# Tuning a minibinder against a Mesorhizobium DUF6894 protein

The target is a DUF6894 domain-containing protein from Mesorhizobium.

Target sequence: MQRFYFDVYDSDGPETDTEGQLLETPERARTEALRILHDIAHDEMPDVNLVTITVKIRTDGDRQIFEASLTLTSDWSR

Starting binder sequence: SKKKRSYKLPVEDFDYEDGPISLLEVYLRINNNKEIFEKIKKLLKEVKENSEEMKNAKIEFEEKDNSYIIRAKLTSEVVLEILKILLGN

A model of the two together, with the target as the first chain:
Amino acid sequence: MQRFYFDVYDSDGPETDTEGQLLETPERARTEALRILHDIAHDEMPDVNLVTITVKIRTDGDRQIFEASLTLTSDWSR
Amino acid sequence: SKKKRSYKLPVEDFDYEDGPISLLEVYLRINNNKEIFEKIKKLLKEVKENSEEMKNAKIEFEEKDNSYIIRAKLTSEVVLEILKILLGN
């Protein structure tokens, strides 16, 4: 078990994870980060003008081990 | 912090205004996860081969160091399939 911190960056600005989650492996942490990215993107797609979401994984000592970003743009609101 | 939003099927009804774009411009970057990138690449190649709507879609893949990038114009339905791959299905 190792503690991983999931920081989320979206249109509301950064949201730093101060609690973290105990997970068995870095692979499990990466799976969780991609699930977080999915959930936020899926929730925001109905109103898409511009959606930018980044999820980062940190370990103890503030070391980043993973990052994923998704940007969706609709030309709908031009 | 942002809470969940209620949502509907995205963008399908947006295509009927003067000069609307029926496709979402998508930029996806994933560091250090080639396996997810390859699954998405396989999905998009199959979509392009098997869909009348998407057969002429511009789809670009880039690998740069440990960064895997997809740039494409995709229907909302295809974007939802990409999101399912992110779930690990």

All structures and binding effects here are computed predictions, not measurements.

## The binder's pairing strand and nearby helices

When L24W is applied, predicted binding strengthens greatly. In the binder's first strand, L24 only grazes target M45, V48, T73 and S74, whereas tryptophan settles against target M45, L72, T73 and S74. The broad indole ring probably covers a partly hydrophobic patch that leucine is too small to fill. Binder L80 stops packing against target M45, apparently an affordable loss. This mutant becomes the incumbent, the design on which further swaps are made.

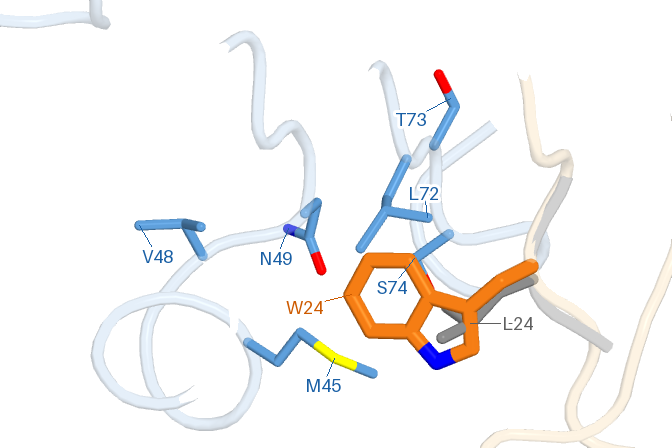
L24W beside target M45, L72, T73 and S74, with the old side chain gray, the new one orange and target residues blue. Dashes in these pictures mark polar contacts in a single prediction; only those that persist from model to model count as bonds in the text.

The binder with L23I is predicted to underperform the incumbent badly. Either residue at this strand position makes a backbone hydrogen bond with target D75, but the binder shifts and its L86 loses contact with target L37. The local contacts don't explain so large a drop. Leucine stays.

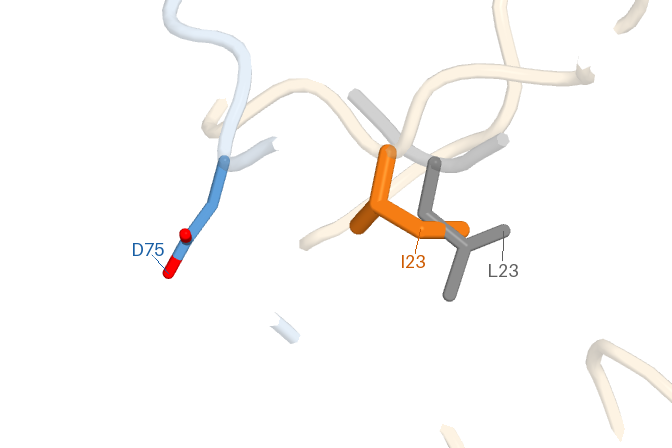
L23I next to target D75.

Once Y27I+I36L is introduced, the design is expected to be a far weaker binder. In the incumbent, Y27 pairs its backbone with target T71, and I36, in the first helix, rests against target L34. The mutant has no reliable bound arrangement, so there are no new contacts to read. Either the strand pairing or the helix packing could be disturbed, and neither swap is kept.

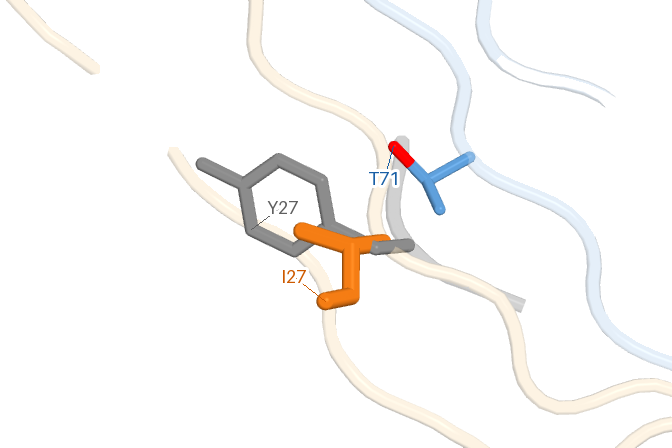
Y27I next to target T71.

With E25K+L80R, the binder's modelled hold on the target loosens. Strand position 25 keeps its backbone bond to target T73 despite the charge reversal. In the binder's second helix, L80 only brushes target H42 and M45, and arginine finds no lasting partner. Added positive charge may suit this region poorly, but the contacts offer little explanation and can't separate the swaps. Both are dropped.

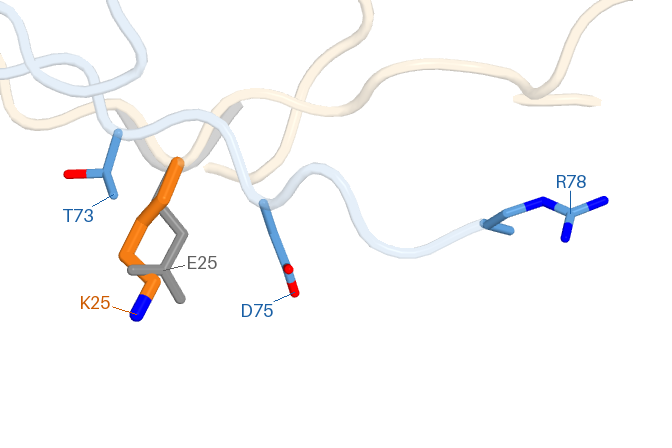
E25K with target T73, D75 and R78.

The predicted change in binding for V79F+L87R is a large decrease. Both positions lie in the binder's second helix, where V79 sits against target M45 and L72, and L87 against target R35 and H38. The mutant can't be placed on the target with confidence. Phenylalanine may crowd a site that fits valine, though this pair alone can't assign blame. The incumbent stands.

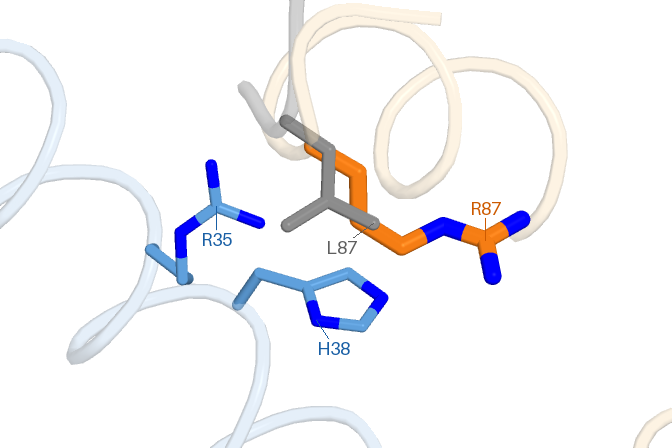
L87R near target R35 and H38, with the mutant laid onto the earlier design's pose.

Here R29K lowers predicted binding. On the binder's strand, R29 forms a salt bridge with target E67 and hydrogen-bonds to target S69, in addition to pairing with that serine's backbone. Lysine keeps only the backbone pairing, and binder L23 also loses its bond to target D75. Positive charge alone seems insufficient, probably because lysine lacks the reach and spread of hydrogen-bond donors that arginine offers. R29 stays.

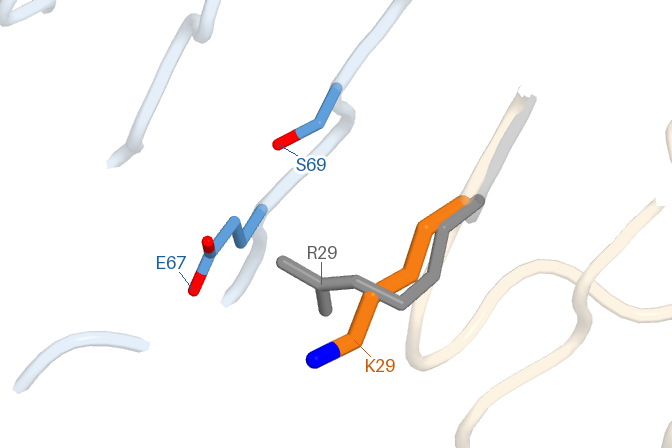
R29K with target E67 and S69.

## Along the target's helix

When L87S is applied, binding should stay about the same. Serine still touches target H38 but gives up leucine's contact with target R35, while binder L86 comes away from target L37. This end of the binder's helix apparently doesn't need a large hydrophobic side chain at 87. With nothing gained, the incumbent keeps leucine.

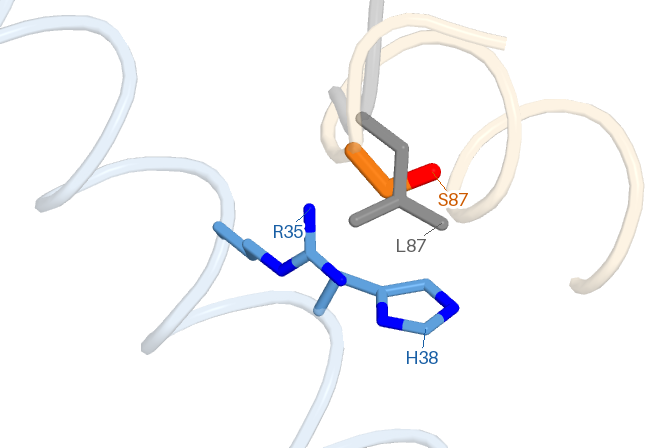
L87S beside target R35 and H38.

The binder with K4Y+N33L is predicted to outbind the incumbent. Position 4, in the binder's N-terminal loop, has no persistent target contact before or after. In the loop following the strand, N33 only skims target R30, L34 and F66, while leucine packs against them. A nonpolar side chain plausibly suits that mix of leucine, aromatic ring and arginine's aliphatic stem, although the pair doesn't isolate its effect. Both swaps join L24W in the new incumbent.

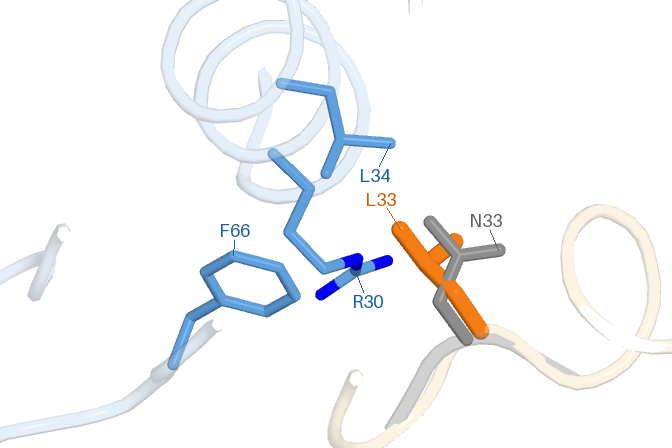
N33L among target R30, L34 and F66.

Once L83Y is introduced, the design becomes a much weaker binder in the prediction. From the binder's second helix, L83 nestles against target H38, A41 and H42. With tyrosine, no trustworthy pose emerges. My inference is that the space against the target's helix fits leucine but can't take a longer, rigid ring with a polar tip. The swap is discarded.

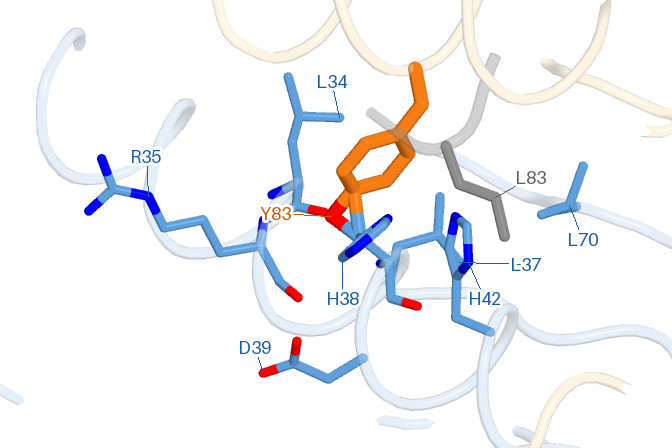
L83Y with surrounding target residues, including L37, H38, H42 and L70.

## Across the paired strands

With Y27R+I30T, the computed hold on the target loosens sharply. Binder Y27's backbone bond to target T71 gives way to glancing contact with target S69, L70 and T71. Binder I30 packs against target F66, but threonine merely brushes target E67.

The binder also shifts, losing R29's extra hydrogen bond to target S69, N31's backbone bond to target E67 and L33's packing against target R30. Putting a polar group beside the phenylalanine may help unseat the strand, but either swap could be responsible. Neither is carried forward.

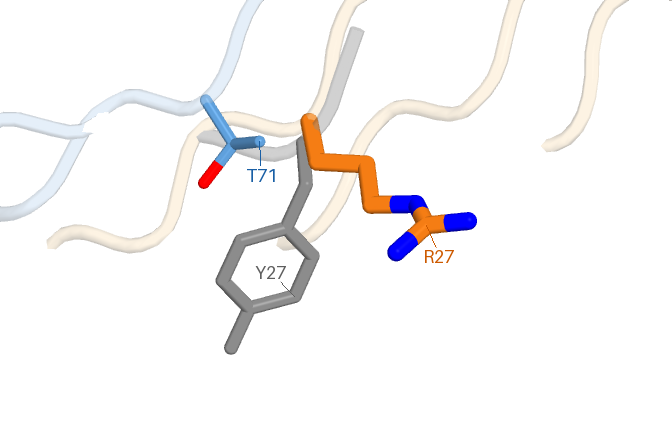
Y27R next to target T71.

For W24L+R29K, the expected change in binding is a decrease. Back as leucine, binder position 24 packs only against target S74, giving up target M45, L72 and T73. Lysine again loses the salt bridge to target E67 and the extra bond to target S69. Binder L80 regains target M45, while binder L83 loses target H42. The result agrees with the earlier single swaps, and W24 and R29 remain.

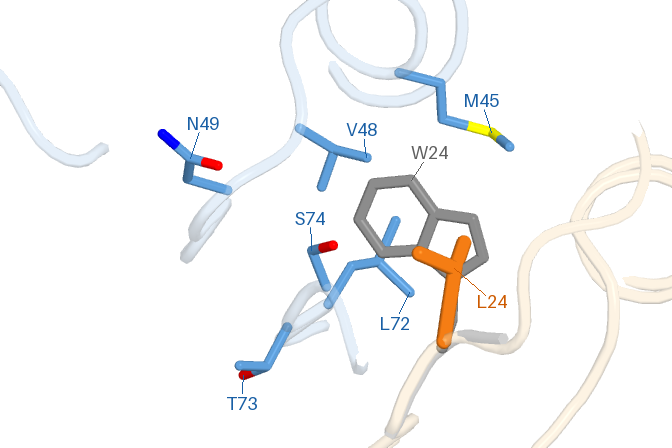
W24L beside target M45, L72, T73 and S74.

Here R29G reduces modelled binding. Glycine preserves the backbone pairing with target S69 but has no side chain to offer that serine or target E67. Since lysine and glycine lose the same local interactions and both fall short, arginine's guanidinium group is the likely asset. The incumbent is unchanged.

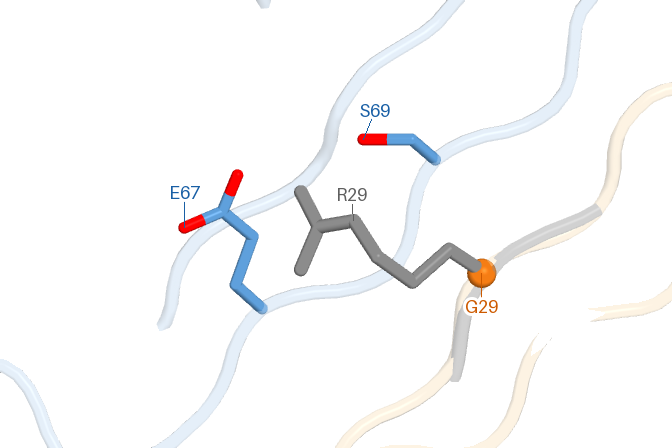
R29G with target E67 and S69.

When L23I is applied to the present incumbent, binding should persist roughly unchanged. The backbone bond to target D75 survives, and this time the binder doesn't move. The same swap was very costly before K4Y+N33L, so perhaps the added packing at the strand's far end steadies the complex. A verdict on a swap may therefore hold only in the background where it was tested. L23 stays.

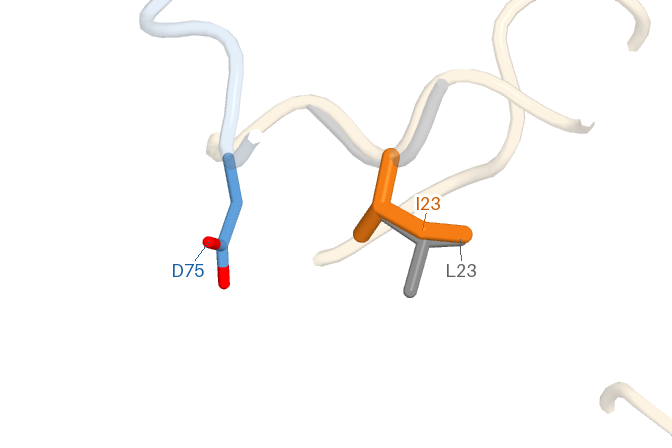
L23I beside target D75.

The binder with L23I+N31S roughly matches the incumbent in predicted binding. At opposite ends of the strand, these positions keep their backbone bonds to target D75 and E67, respectively. Isoleucine adds packing against D75, serine adds a hydrogen bond to the backbone of E67, and the pose moves. The extra contacts bring no clear benefit, so the pair isn't adopted.

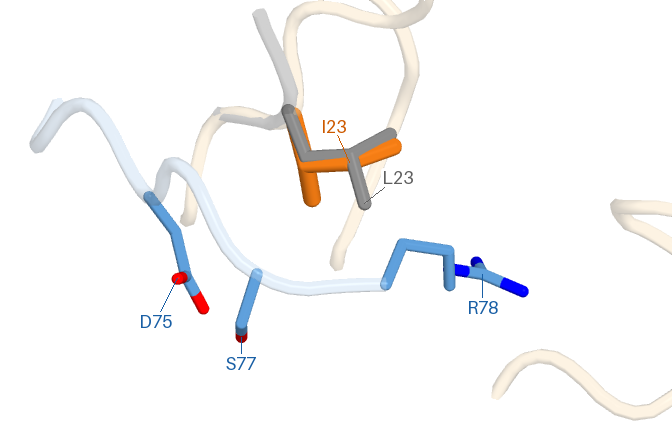
L23I with target D75, S77 and R78.

## The binder's termini and the interface rim

Once K2W+R5W is introduced, the design is predicted to bind far more weakly. Neither of these N-terminal loop residues holds a steady target contact in the incumbent, although R5 forms a salt bridge with target D47 in the starting design. The mutant yields no dependable pose, and the contacts don't say why. Trading flexible, charged residues for bulky aromatics might change how the loop behaves. Both swaps are dropped.

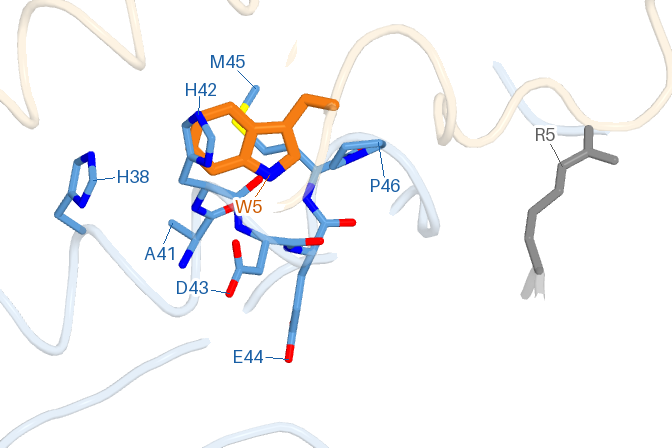
R5W near target H42, D43, M45 and P46, with the mutant laid onto the earlier design's pose.

With N31S+L87R, the binder's expected hold is essentially unchanged. Serine keeps the backbone pairing with target E67 and again adds a hydrogen bond to that backbone. Arginine at 87 retains contact with target H38 but not target R35. Binder R29 loses its extra bond to target S69 with no net penalty, hinting that its salt bridge matters more. The incumbent stays.

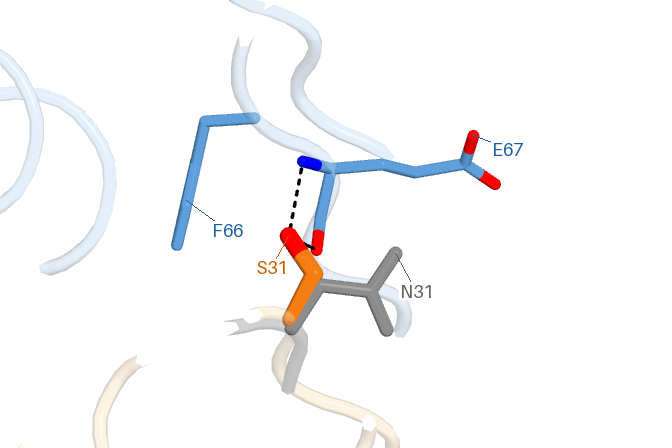
N31S beside target F66 and E67.

The computed change in binding for L87R alone is negligible. Like serine, arginine touches target H38 and gives up target R35, which supports reading binder position 87 as tolerant. It also makes V79F the likelier culprit in V79F+L87R, though that mutant had a different background. L87 is retained.

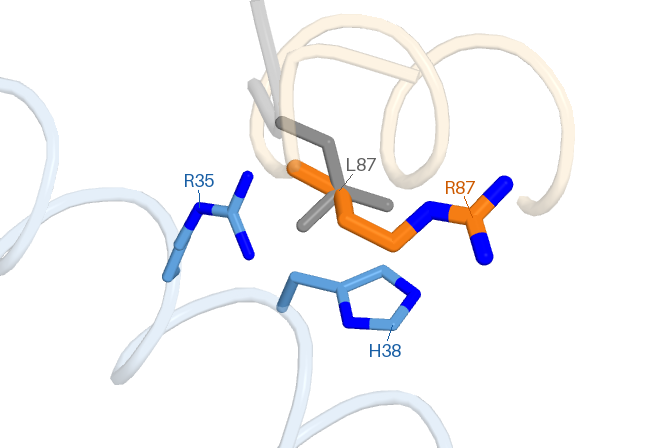
L87R beside target R35 and H38.

Here Y4K keeps predicted binding about steady. Neither tyrosine nor the restored lysine makes a lasting target contact from this binder loop. Undoing half of K4Y+N33L costs essentially nothing, so that pair's gain can reasonably be credited to N33L. The reversion is no improvement either, so Y4 remains.

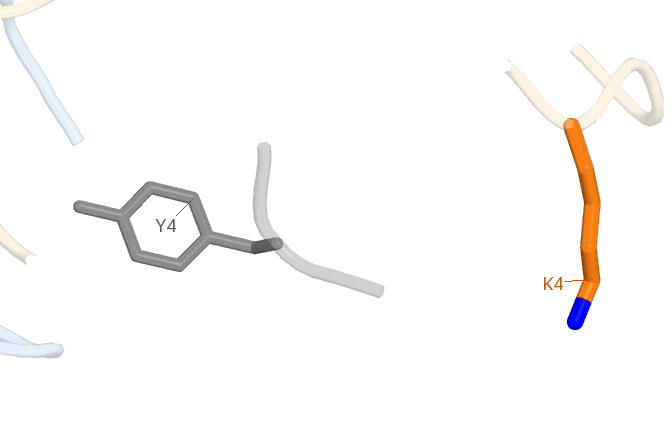
Y4K with the old binder laid onto the new pose and no target residue close enough to be drawn.

## What this target wants from a binder

The best design overall is K4Y+L24W+N33L. It is predicted to bind far better than the start, and its interface is modelled with confidence.

Final binder sequence: SKKYRSYKLPVEDFDYEDGPISLWEVYLRINNLKEIFEKIKKLLKEVKENSEEMKNAKIEFEEKDNSYIIRAKLTSEVVLEILKILLGN

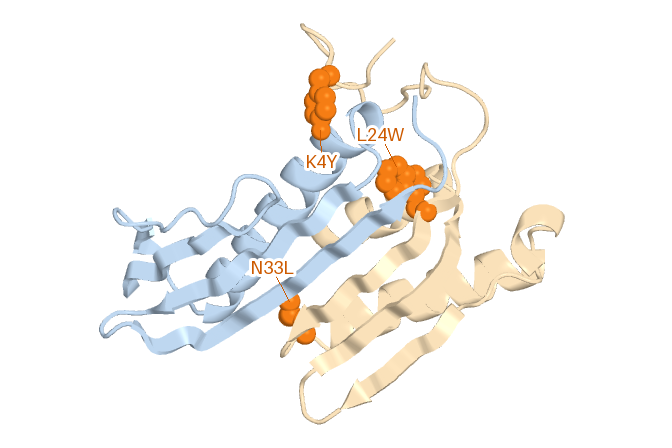
The whole final complex, with the target pale blue, the binder pale orange and the side chains changed by K4Y+L24W+N33L as orange spheres.

The predictions favor a binder that pairs a strand with the target's, joining the backbones of binder positions 23, 25, 27, 29 and 31 to target D75, T73, T71, S69 and E67. Between them, binder V26, L28 and I30 lay nonpolar side chains against target L72, L70 and F66. The binder's helices add more hydrophobic cover, with I36 and L86 around target L34, and V79 against target M45 and L72.

The clearest preferences on the binder are a large aromatic at 24 for the patch around target M45, leucine at 33 for target L34 and F66, arginine at 29 for target E67, and leucine over tyrosine at 83 against the target's helix. Both predicted gains come where a glancing contact becomes real packing. Binder positions 4, 31 and 87 tolerate the alternatives tried, while the response at 23 depends on the background.

The predictions argue against replacing binder R29, even with lysine, and against an aromatic ring at 83 and probably 79. On the weaker evidence of paired swaps, they also disfavor Y27I+I36L, Y27R+I30T, positive charges at binder positions 25 and 80, and tryptophans at 2 and 5.